A binder for this site on the ubiquitin-related modifier 1 homolog faces a mixed chemical problem. Leucine, isoleucine and valine side chains lie among carboxylates and amides, so an antibody must cover the nonpolar surface without depriving nearby polar groups of their partners. All structures and binding effects described here are predictions, presumably reasonable ones, and none has been measured.

The target sequence is: MSLNIILEFNSGAELLFGNIKKREVCLTNSANSEKWNIRRLLKWMSENILTQRLDLFMRDETVRSGILILINDVDWELLGELDYELQPQDNVLFISTLHGG

The starting antibody Fv is: VH: QVQLQQSGPRLVRPSQTLSLTCAISGDSSSGEIYSWSWIRQSPSRGLEWLGRTLPFFDPLNKYAVSVESRITVNPDTSRNQFTLQLNSVTPEDTALYYCARRSFGDGGRGTFQYWGQGTLVTVSS VL: QSALTQPASVSGSPGQSITISCTGTSSFSGKRVIVHWYQQHPDKAPKVLLYENNKRKSGVSSRFSGSKSGNTASLTISGLQAEDQADYHCQSPGSTTYTVFGGGTKLTVL

Backbone model:
């Protein structure tokens, strides 16, 4: 059983992921595994596609401050953050806000 | 404070390109991410979101499926403005076109808080 | 694959309460749904009325309230007044289109 979603990166967030701005990923479940939520996605990204030091992406099992996450153009804060359950073809956009304005 | 001012032609012939410009003036919230969007309104379809740009140095654009093959939204951050191009128009594209700005952070919580004055575009022979 | 469904029109007399519904398709069922409401007077752009289901924009009367149950959001206007006569639009993110508006509801105050 698998779940296909789209990951997008901009404003410097792509630097953490090999300078790839858009990536379609297939998330798979084993039998009896929990559903895919953002918490599980972030761990998967850290283990499978992150190309830089973990502390540039993650802190305390969530994203480092200065990374904004939009799920289908909605701020993840409004959708339950780490507990948001991913749906097929969700677009998850990571934006770094720390490199100045 | 924030004001959106639209400009562009009001009559366009079928098969041609509809082009509109939206200029943004006034204070902006520090550190917020904004979307610069086009929305149109007609009696038959109501409000219809067409697309947006996130006006980063390398802009990130997204378009409604219904128009994605014909639409382009181009930001010009140096002039704080953005354009709509809708190609191959038909009379069904006749509508009141709005530009609007949406904040994703503290300032607007995902609402379209600021709108242009609207431009009624007629597509007719 | 439909947009949000609103009644085309609703009417009420001054002092009454009315409710305008905004119903999503089954694709919104079982998901966390965020709905915003806009008021639009003739010849003017929409203005934010309620955001995040039930939060009032600054300056909006407490006569306006919102609620949500399942895939249906509701805007309730109590103590109707003549100036409430306007079009009302709901807005929610779609799964792949990022933003979906309802068809709009014309409120007439008789």
């Amino acid at each position: 059983m698998s779940l296909n979603i789209i990951l997008e990166f901009n404003s410097g967030a792509e630097l953490l992921f090999g300078n790839i701005k858009k990536r379609e990923v297939c998330l798979t479940n084993s039998a009896n595994s929990e559903k895919w939520n953002i918490r599980r996605l972030l761990k998967w990204m850290s283990e499978n596609i992150l190309t830089q030091r973990l502390d540039l992406f993650m802190r305390d099992e969530t994203v480092r401050s200065g990374i904004l996450i939009l799920i289908n153009d909605v701020d993840w804060e409004l959708l339950g953050e780490l507990d948001y359950e991913l749906q097929p073809q969700d677009n998850v956009l990571f934006i770094s806000t720390l490199h100045g304005g | 404070q924030v004001q959106l001012q639209q400009s562009g032609p009001r009559l366009v012939r079928p098969s041609q390109t509809l082009s509109l410009t939206c200029a943004i003036s006034g204070d902006s919230s520090s550190g917020e991410i904004y979307s610069w969007s086009w929305i149109r309104q007609s009696p038959s379809r109501g409000l219809e979101w067409l697309g947006r740009t996130l006006p980063f140095f390398d802009p990130l654009n997204k378009y409604a499926v219904s128009v994605e093959s014909r639409i382009t939204v181009n930001p010009d951050t140096s002039r704080n403005q953005f354009t709509l191009q809708l190609n191959s128009v038909t009379p069904e594209d006749t509508a009141l076109y709005y530009c609007a700005r949406r904040s994703f952070g503290d300032g607007g919580r995902g609402t379209f808080q600021y709108w242009g004055q609207g431009t009624l575009v007629t597509v007719s022979s | 694959q439909s947009a949000l469904t609103q009644p085309a029109s609703v009417s009420g007399s001054p002092g009454q309460s009315i409710t305008i519904s905004c119903t999503g398709t089954s694709s919104f069922s079982g998901k966390r749904v965020i709905v915003h409401w806009y008021q639009q007077h003739p010849d003017k752009a929409p203005k934010v009325l309620l955001y995040e289901n039930n939060k009032r924009k600054s300056g909006v009367s407490s006569r306006f309230s919102g609620s949500k149950s399942g895939n249906t959001a509701s805007l309730t206007i109590s103590g109707l007044q003549a100036e409430d006569q306007a079009d009302y639009h709901c807005q929610s993110p779609g799964s792949t289109t990022y933003t979906v508006f309802g068809g709009g509801t014309k409120l007439t105050v008789l």

Numbering runs sequentially along each chain. Antibody residues are marked heavy or light, and unmarked residues belong to the target. Each candidate is compared with the parent sequence, the best design so far, and its substitutions are carried forward only where stated.

For the variant combining heavy R109K with light K31N and I34A, predicted affinity declines sharply. In the parent, heavy Arg109 in CDR-H3 and light Ile34 in CDR-L1 both rest against the helical Leu78, while light Lys31 grazes Gln87. The variant has no reliably modelled pose, so reduced coverage of Leu78 is only a possible explanation.

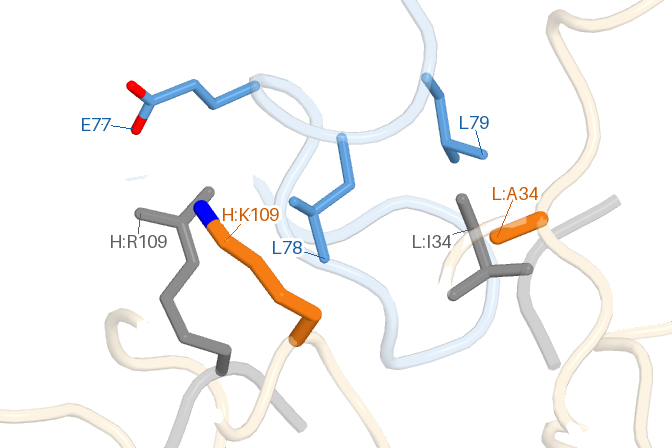
Heavy R109K and light I34A are shown near Glu77, Leu78 and Leu79, with old side chains gray, new ones orange and target residues blue. Only one of the repeated predictions is pictured each time, with dashes for its possible hydrogen bonds; only those that persist from model to model count as bonds in the text.

With heavy L60Q and light Y98L, modelled binding suffers. Heavy Leu60 in CDR-H2 lies against Leu93, whereas glutamine meets Asn10 and hydrogen-bonds to the Phe9 backbone. Light Tyr98 in CDR-L3 contacts Asn72 and Asp73 and hydrogen-bonds to Asn91, none of which leucine preserves. The salt bridge from heavy Arg102 to Asp73 also disappears, and the new contacts apparently fail to compensate.

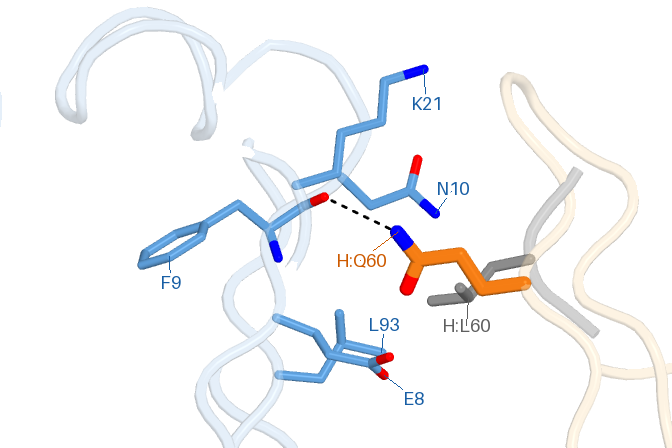
Heavy L60Q is shown with Phe9, Asn10 and Leu93.

Relative to the parent sequence, heavy R52G with light G94S makes the predicted interaction much weaker. Glycine removes the CDR-H2 side chain that forms a salt bridge with Asp73, while light Gly94 in CDR-L3 has no stable contact to lose. The missing charge pair is a plausible cause, although the candidate cannot be placed on the target with confidence.

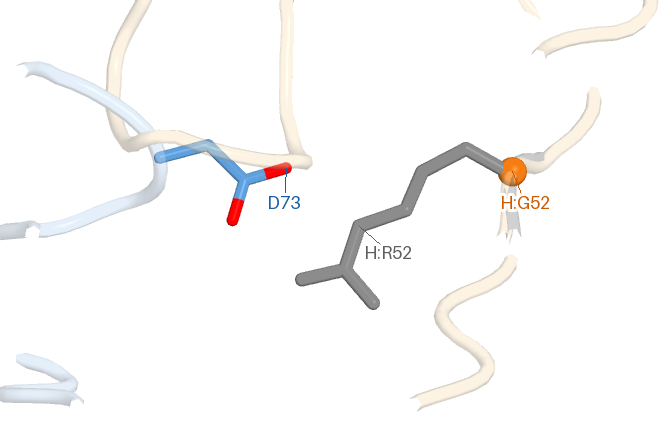
Heavy R52G is overlaid on the parent pose beside Asp73.

For the candidate carrying heavy F56I and D58S with light Y98T, computed affinity falls steeply. In the parent's CDR-H2, heavy Phe56 covers Asn10, Ser11 and Ile95, and heavy Asp58 pairs with Lys21. Two aromatic rings and a charge are removed together, and no dependable pose remains to show which loss matters most.

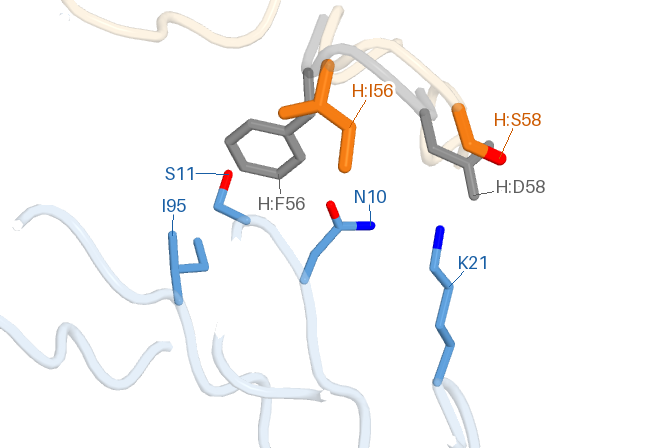
Heavy F56I and D58S are overlaid on the parent pose near Asn10, Ser11, Lys21 and Ile95.

In the case of heavy I33F and R109I with light G94S, predicted binding suffers badly. Heavy Ile33 in CDR-H1 fits against the strand residues Leu68 and Ile95, where a phenyl ring may fit poorly. Isoleucine at heavy 109 also gives up arginine's reach and charge beside Leu78. The resulting complex is too uncertain to test either idea.

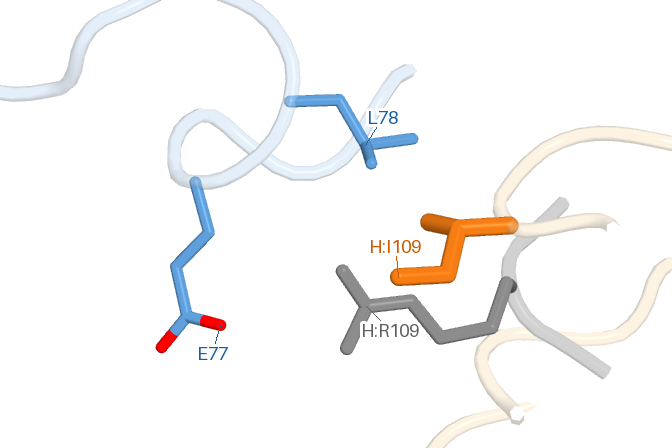
Heavy R109I is shown beside Glu77 and Leu78.

Against the parent sequence, heavy I33P and R52K make the modelled interaction far weaker. Proline constrains the backbone where isoleucine meets Leu68 and Ile95, and lysine keeps the charge facing Asp73 but lacks arginine's forked hydrogen-bonding group. Either could explain why no convincing binding mode emerges.

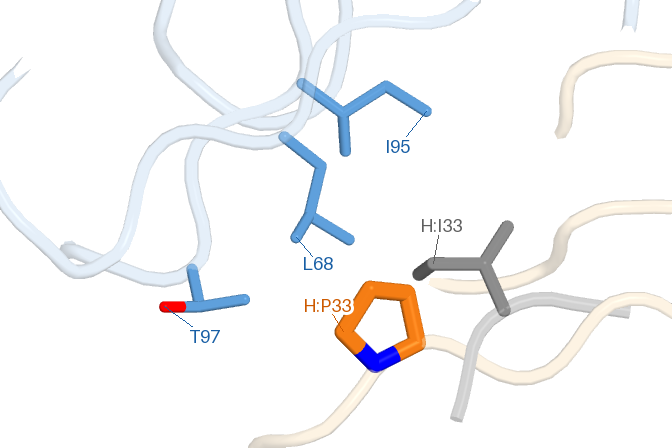
Heavy I33P is shown with Leu68, Ile95 and Thr97.

For the heavy G105R and R109Y variant, predicted affinity holds roughly steady. Heavy Gly105 in CDR-H3 has no persistent contact, and arginine there only brushes Asp75 and Thr97. Tyrosine at heavy 109 retains a faint contact with Leu78. Small gains and losses may cancel, and the parent sequence is retained.

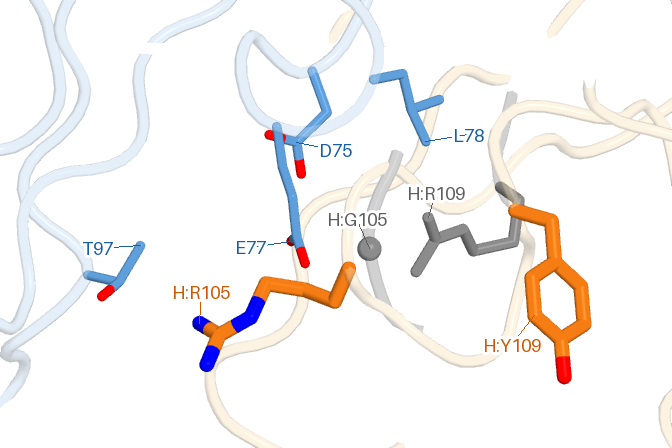
Heavy G105R and R109Y are shown with Asp75, Glu77, Leu78 and Thr97.

With heavy F56I and F104W and light S95Q, computed binding suffers severely. The ring covering Ile95 is removed, the CDR-H3 ring resting on Leu70 is enlarged, and light Ser95, which has no lasting contact, becomes a longer amide. Poorer packing against the strands is a reasonable suspicion, but there is no reliable pose to confirm it.

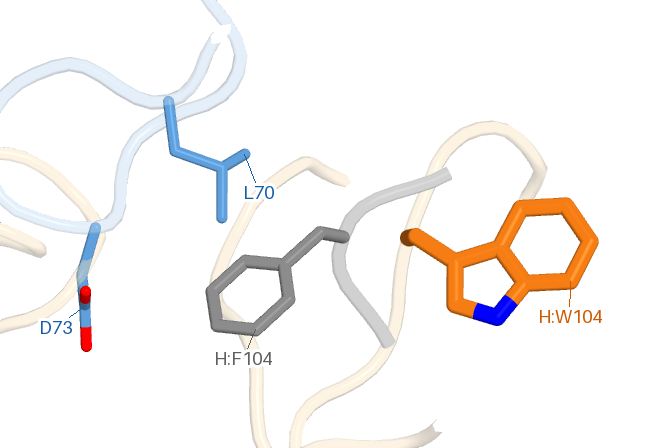
Heavy F104W is overlaid on the parent pose near Leu70 and Asp73.

Compared with the parent sequence, light K31N and I34Y greatly weaken the predicted interaction. These CDR-L1 substitutions shorten the side chain near Gln87 and introduce a large ring beside Leu78, leaving no trustworthy pose. Light 34 may prefer a medium-sized aliphatic residue, but both alanine and tyrosine arrive alongside light K31N, which could itself be responsible.

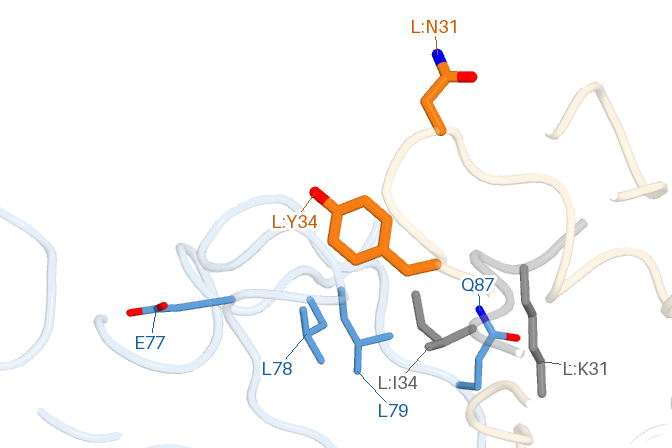
Light I34Y and K31N are shown near Leu78, Leu79 and Gln87.

For the heavy L60I and light P93N variant, modelled affinity improves greatly. Isoleucine keeps the nonpolar contact with Leu93 and adds Asn10, while asparagine in CDR-L3 lies against Val74 as proline does. Elsewhere, heavy Asp58 settles against Lys21 and light Arg32 hydrogen-bonds to Tyr84. The loops may be better seated, although neither substitution can be credited alone. Both enter the parent sequence.

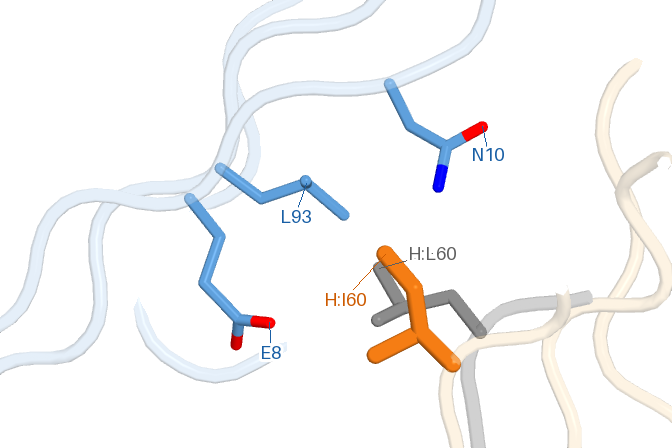
Heavy L60I is shown with Glu8, Asn10 and Leu93.

With heavy R102K and G105Y and light T97A, predicted binding improves. Tyrosine reaches Leu68, where glycine offers nothing, and heavy Ile60 gains Glu8. Lysine at heavy 102 grazes Asp73 as arginine does in this parent, and light 97 makes no stable contact in either form. The added ring may outweigh the withdrawal of heavy Ile33 from Leu68 and Ile95 and the lost Tyr84 hydrogen bond. All three substitutions are carried forward.

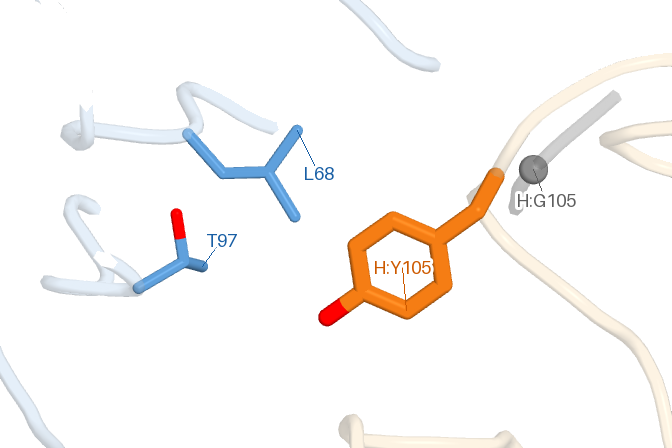
Heavy G105Y is shown beside Leu68 and Thr97.

Relative to the parent sequence, heavy F56Y and D106K make the computed interaction much weaker. Phenylalanine sits against Asn10 and Ile95, whereas tyrosine merely skims Asn10 and Ser11, suggesting that its hydroxyl is poorly accommodated. Heavy 106 has no persistent contact with either charge, but its neighbours heavy Phe104 and Tyr105 lose Asp73 and Leu68 respectively, so CDR-H3 may also be disturbed.

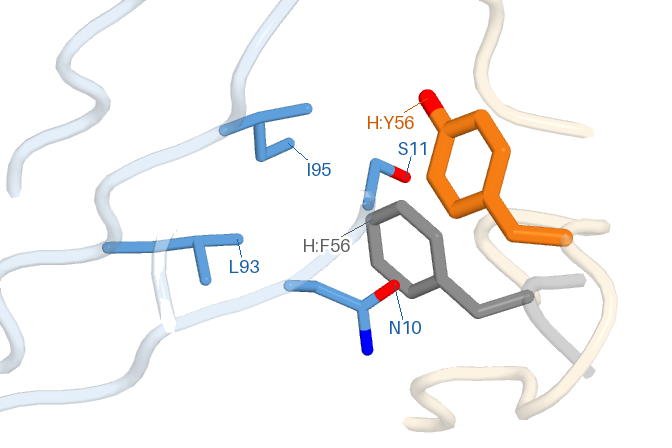
Heavy F56Y is shown with Asn10, Ser11, Leu93 and Ile95.

For the candidate combining heavy F57G with light R32G and G94E, predicted affinity drops sharply. Removing light Arg32 sacrifices packing against Leu79 and Tyr84, and light 94 loses a marginal contact with Asn72. Heavy Phe57 has no stable contact and glycine only brushes Asn10 and Ser11, yet adjacent heavy Phe56 leaves Asn10 and Ile95. The two new glycines may loosen their loops.

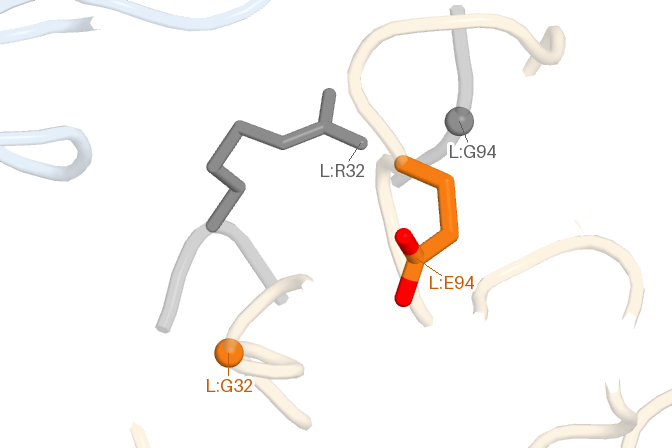
Light R32G and G94E are shown with the parent overlaid on the new pose, with no target residue near enough to draw.

In the case of heavy F56Y with light T96G, modelled binding suffers greatly. Tyrosine again gives up Asn10 and Ile95, only grazing Ser11, and heavy Tyr105 loses Leu68 in a shifted pose. Light Gly96 forms backbone hydrogen bonds with Asn72 and Gln89 that threonine lacks, but these apparently cannot compensate. Two setbacks sharing heavy F56Y suggest a preference for the plain phenyl ring.

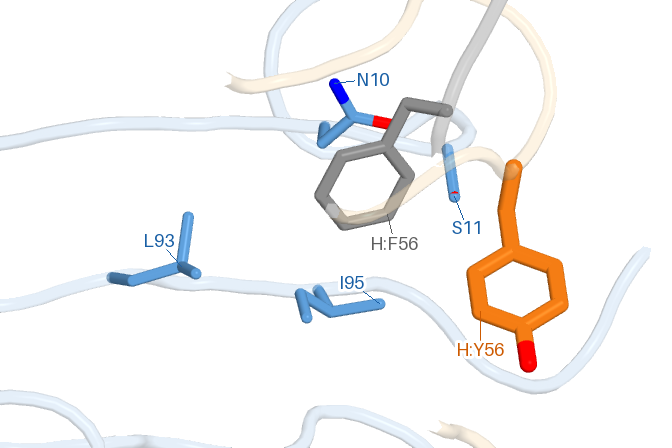
Heavy F56Y is shown near Asn10, Ser11, Leu93 and Ile95.

Against the parent sequence, heavy F104W and R109L with light Y98F make the predicted interaction far weaker. Tryptophan retains Leu70 and Asp73, adding Val74 and a hydrogen bond to the Asp73 backbone, while light Phe98 keeps Asn72 and Asp73 and adds Asn91. In this parent, however, heavy Arg109 covers Leu78 and forms salt bridges with Asp75 and Glu77. Leucine does neither, which seems the likeliest cost.

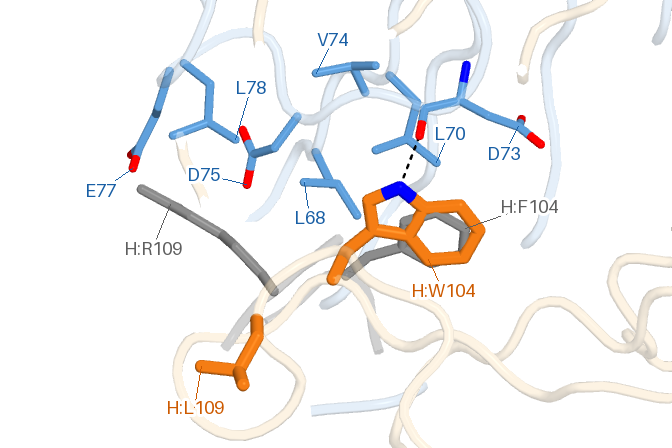
Heavy F104W and R109L are shown with Leu70, Asp73, Asp75, Glu77 and Leu78.

For the variant with heavy F104R and R109Y and light N93Q, computed affinity declines steeply. Heavy Arg104 pairs with Asp75 but abandons Leu70 and Asp73, while heavy Tyr109 meets Val74 and Leu78 without arginine's two salt bridges. Light Gln93 scarcely reaches Val74, and the pose shifts. Relocating the positive charge apparently does not make up for the lost packing and charge pairing.

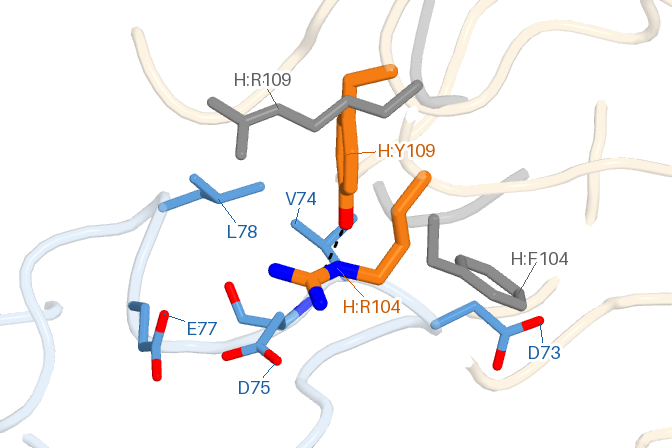
Heavy R109Y and F104R are shown near Asp73, Asp75, Glu77 and Leu78, with the parent overlaid on the new pose.

With light E52L, S95D and Y98D, predicted binding deteriorates greatly. Leucine in CDR-L2 preserves the contact with Leu78, but light Asp95 loses serine's faint contacts with Asn72 and Asp90. Light Asp98 replaces a ring against Asn72 and Asp73 with a carboxylate close to Asp73, so repulsion probably contributes. The salt bridge from heavy Arg109 to Asp75 is also lost.

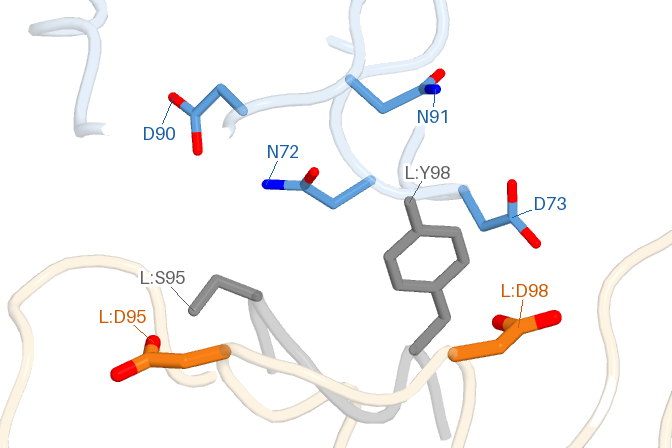
Light Y98D and S95D are shown with Asn72, Asp73, Asp90 and Asn91.

Relative to the parent sequence, heavy F104L with light G94E and T96G makes the modelled interaction stronger. Leucine covers Leu70 and Asp73 as phenylalanine does, and light 94 still only grazes Asn72. Light Gly96 again gains backbone hydrogen bonds to Asn72 and Gln89, this time with heavy Phe56 intact. Light Asn93 bonds to the Asn72 backbone and light Ser95 to Asp90, while light Tyr98 releases Asn72 and Asp73. Glycine may let CDR-L3 approach more closely, although its effect is not isolated. All three substitutions are kept.

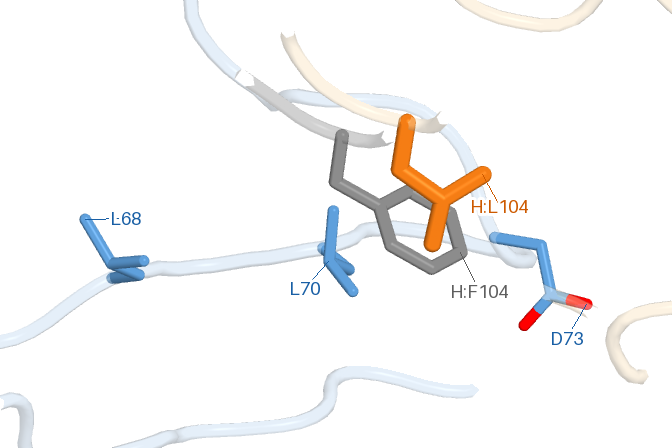
Heavy F104L is shown with Leu68, Leu70 and Asp73.

The best design overall therefore carries heavy L60I, R102K, F104L and G105Y with light P93N, G94E, T96G and T97A. It is predicted to bind far better than the starting antibody, through a confidently modelled interface.

Its sequence is: VH: QVQLQQSGPRLVRPSQTLSLTCAISGDSSSGEIYSWSWIRQSPSRGLEWLGRTLPFFDPINKYAVSVESRITVNPDTSRNQFTLQLNSVTPEDTALYYCARKSLYDGGRGTFQYWGQGTLVTVSS VL: QSALTQPASVSGSPGQSITISCTGTSSFSGKRVIVHWYQQHPDKAPKVLLYENNKRKSGVSSRFSGSKSGNTASLTISGLQAEDQADYHCQSNESGAYTVFGGGTKLTVL

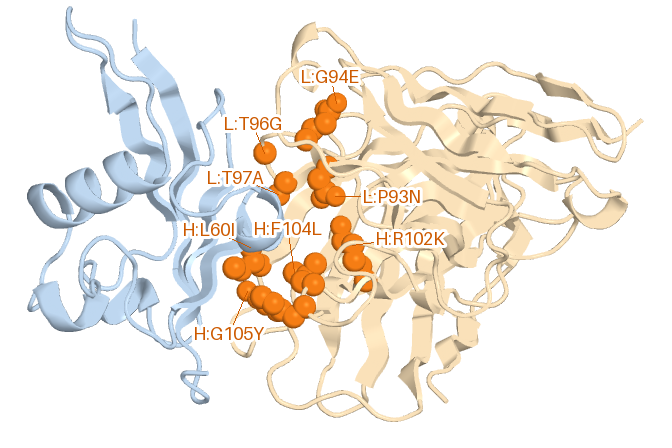
The whole final complex is shown with the target pale blue, the antibody pale orange and the substituted side chains as orange spheres.

The predictions favor closely fitted nonpolar side chains over the target's strands: isoleucine at heavy 33 and 60, phenylalanine at heavy 56, leucine or phenylalanine at heavy 104, and the ring of heavy Tyr105. Together these cover Leu68, Leu70, Leu93 and Ile95, while light Arg32 and Ile34 engage the helical Leu78 and Leu79. They also favor complementary charges, with heavy Arg52 facing Asp73, heavy Arg109 facing Asp75 and Glu77, and heavy Asp58 facing Lys21. In CDR-L3, the small residues light Asn93, Ser95 and Gly96 supply hydrogen bonds to Asn72, Gln89 and Asp90.

The predictions disfavor a carboxylate beside Asp73, tyrosine or isoleucine at heavy 56, tryptophan or arginine at heavy 104, aliphatic residues at heavy 109, and glycine in place of a contacting arginine. Because every candidate combines substitutions, these positional preferences remain inferences.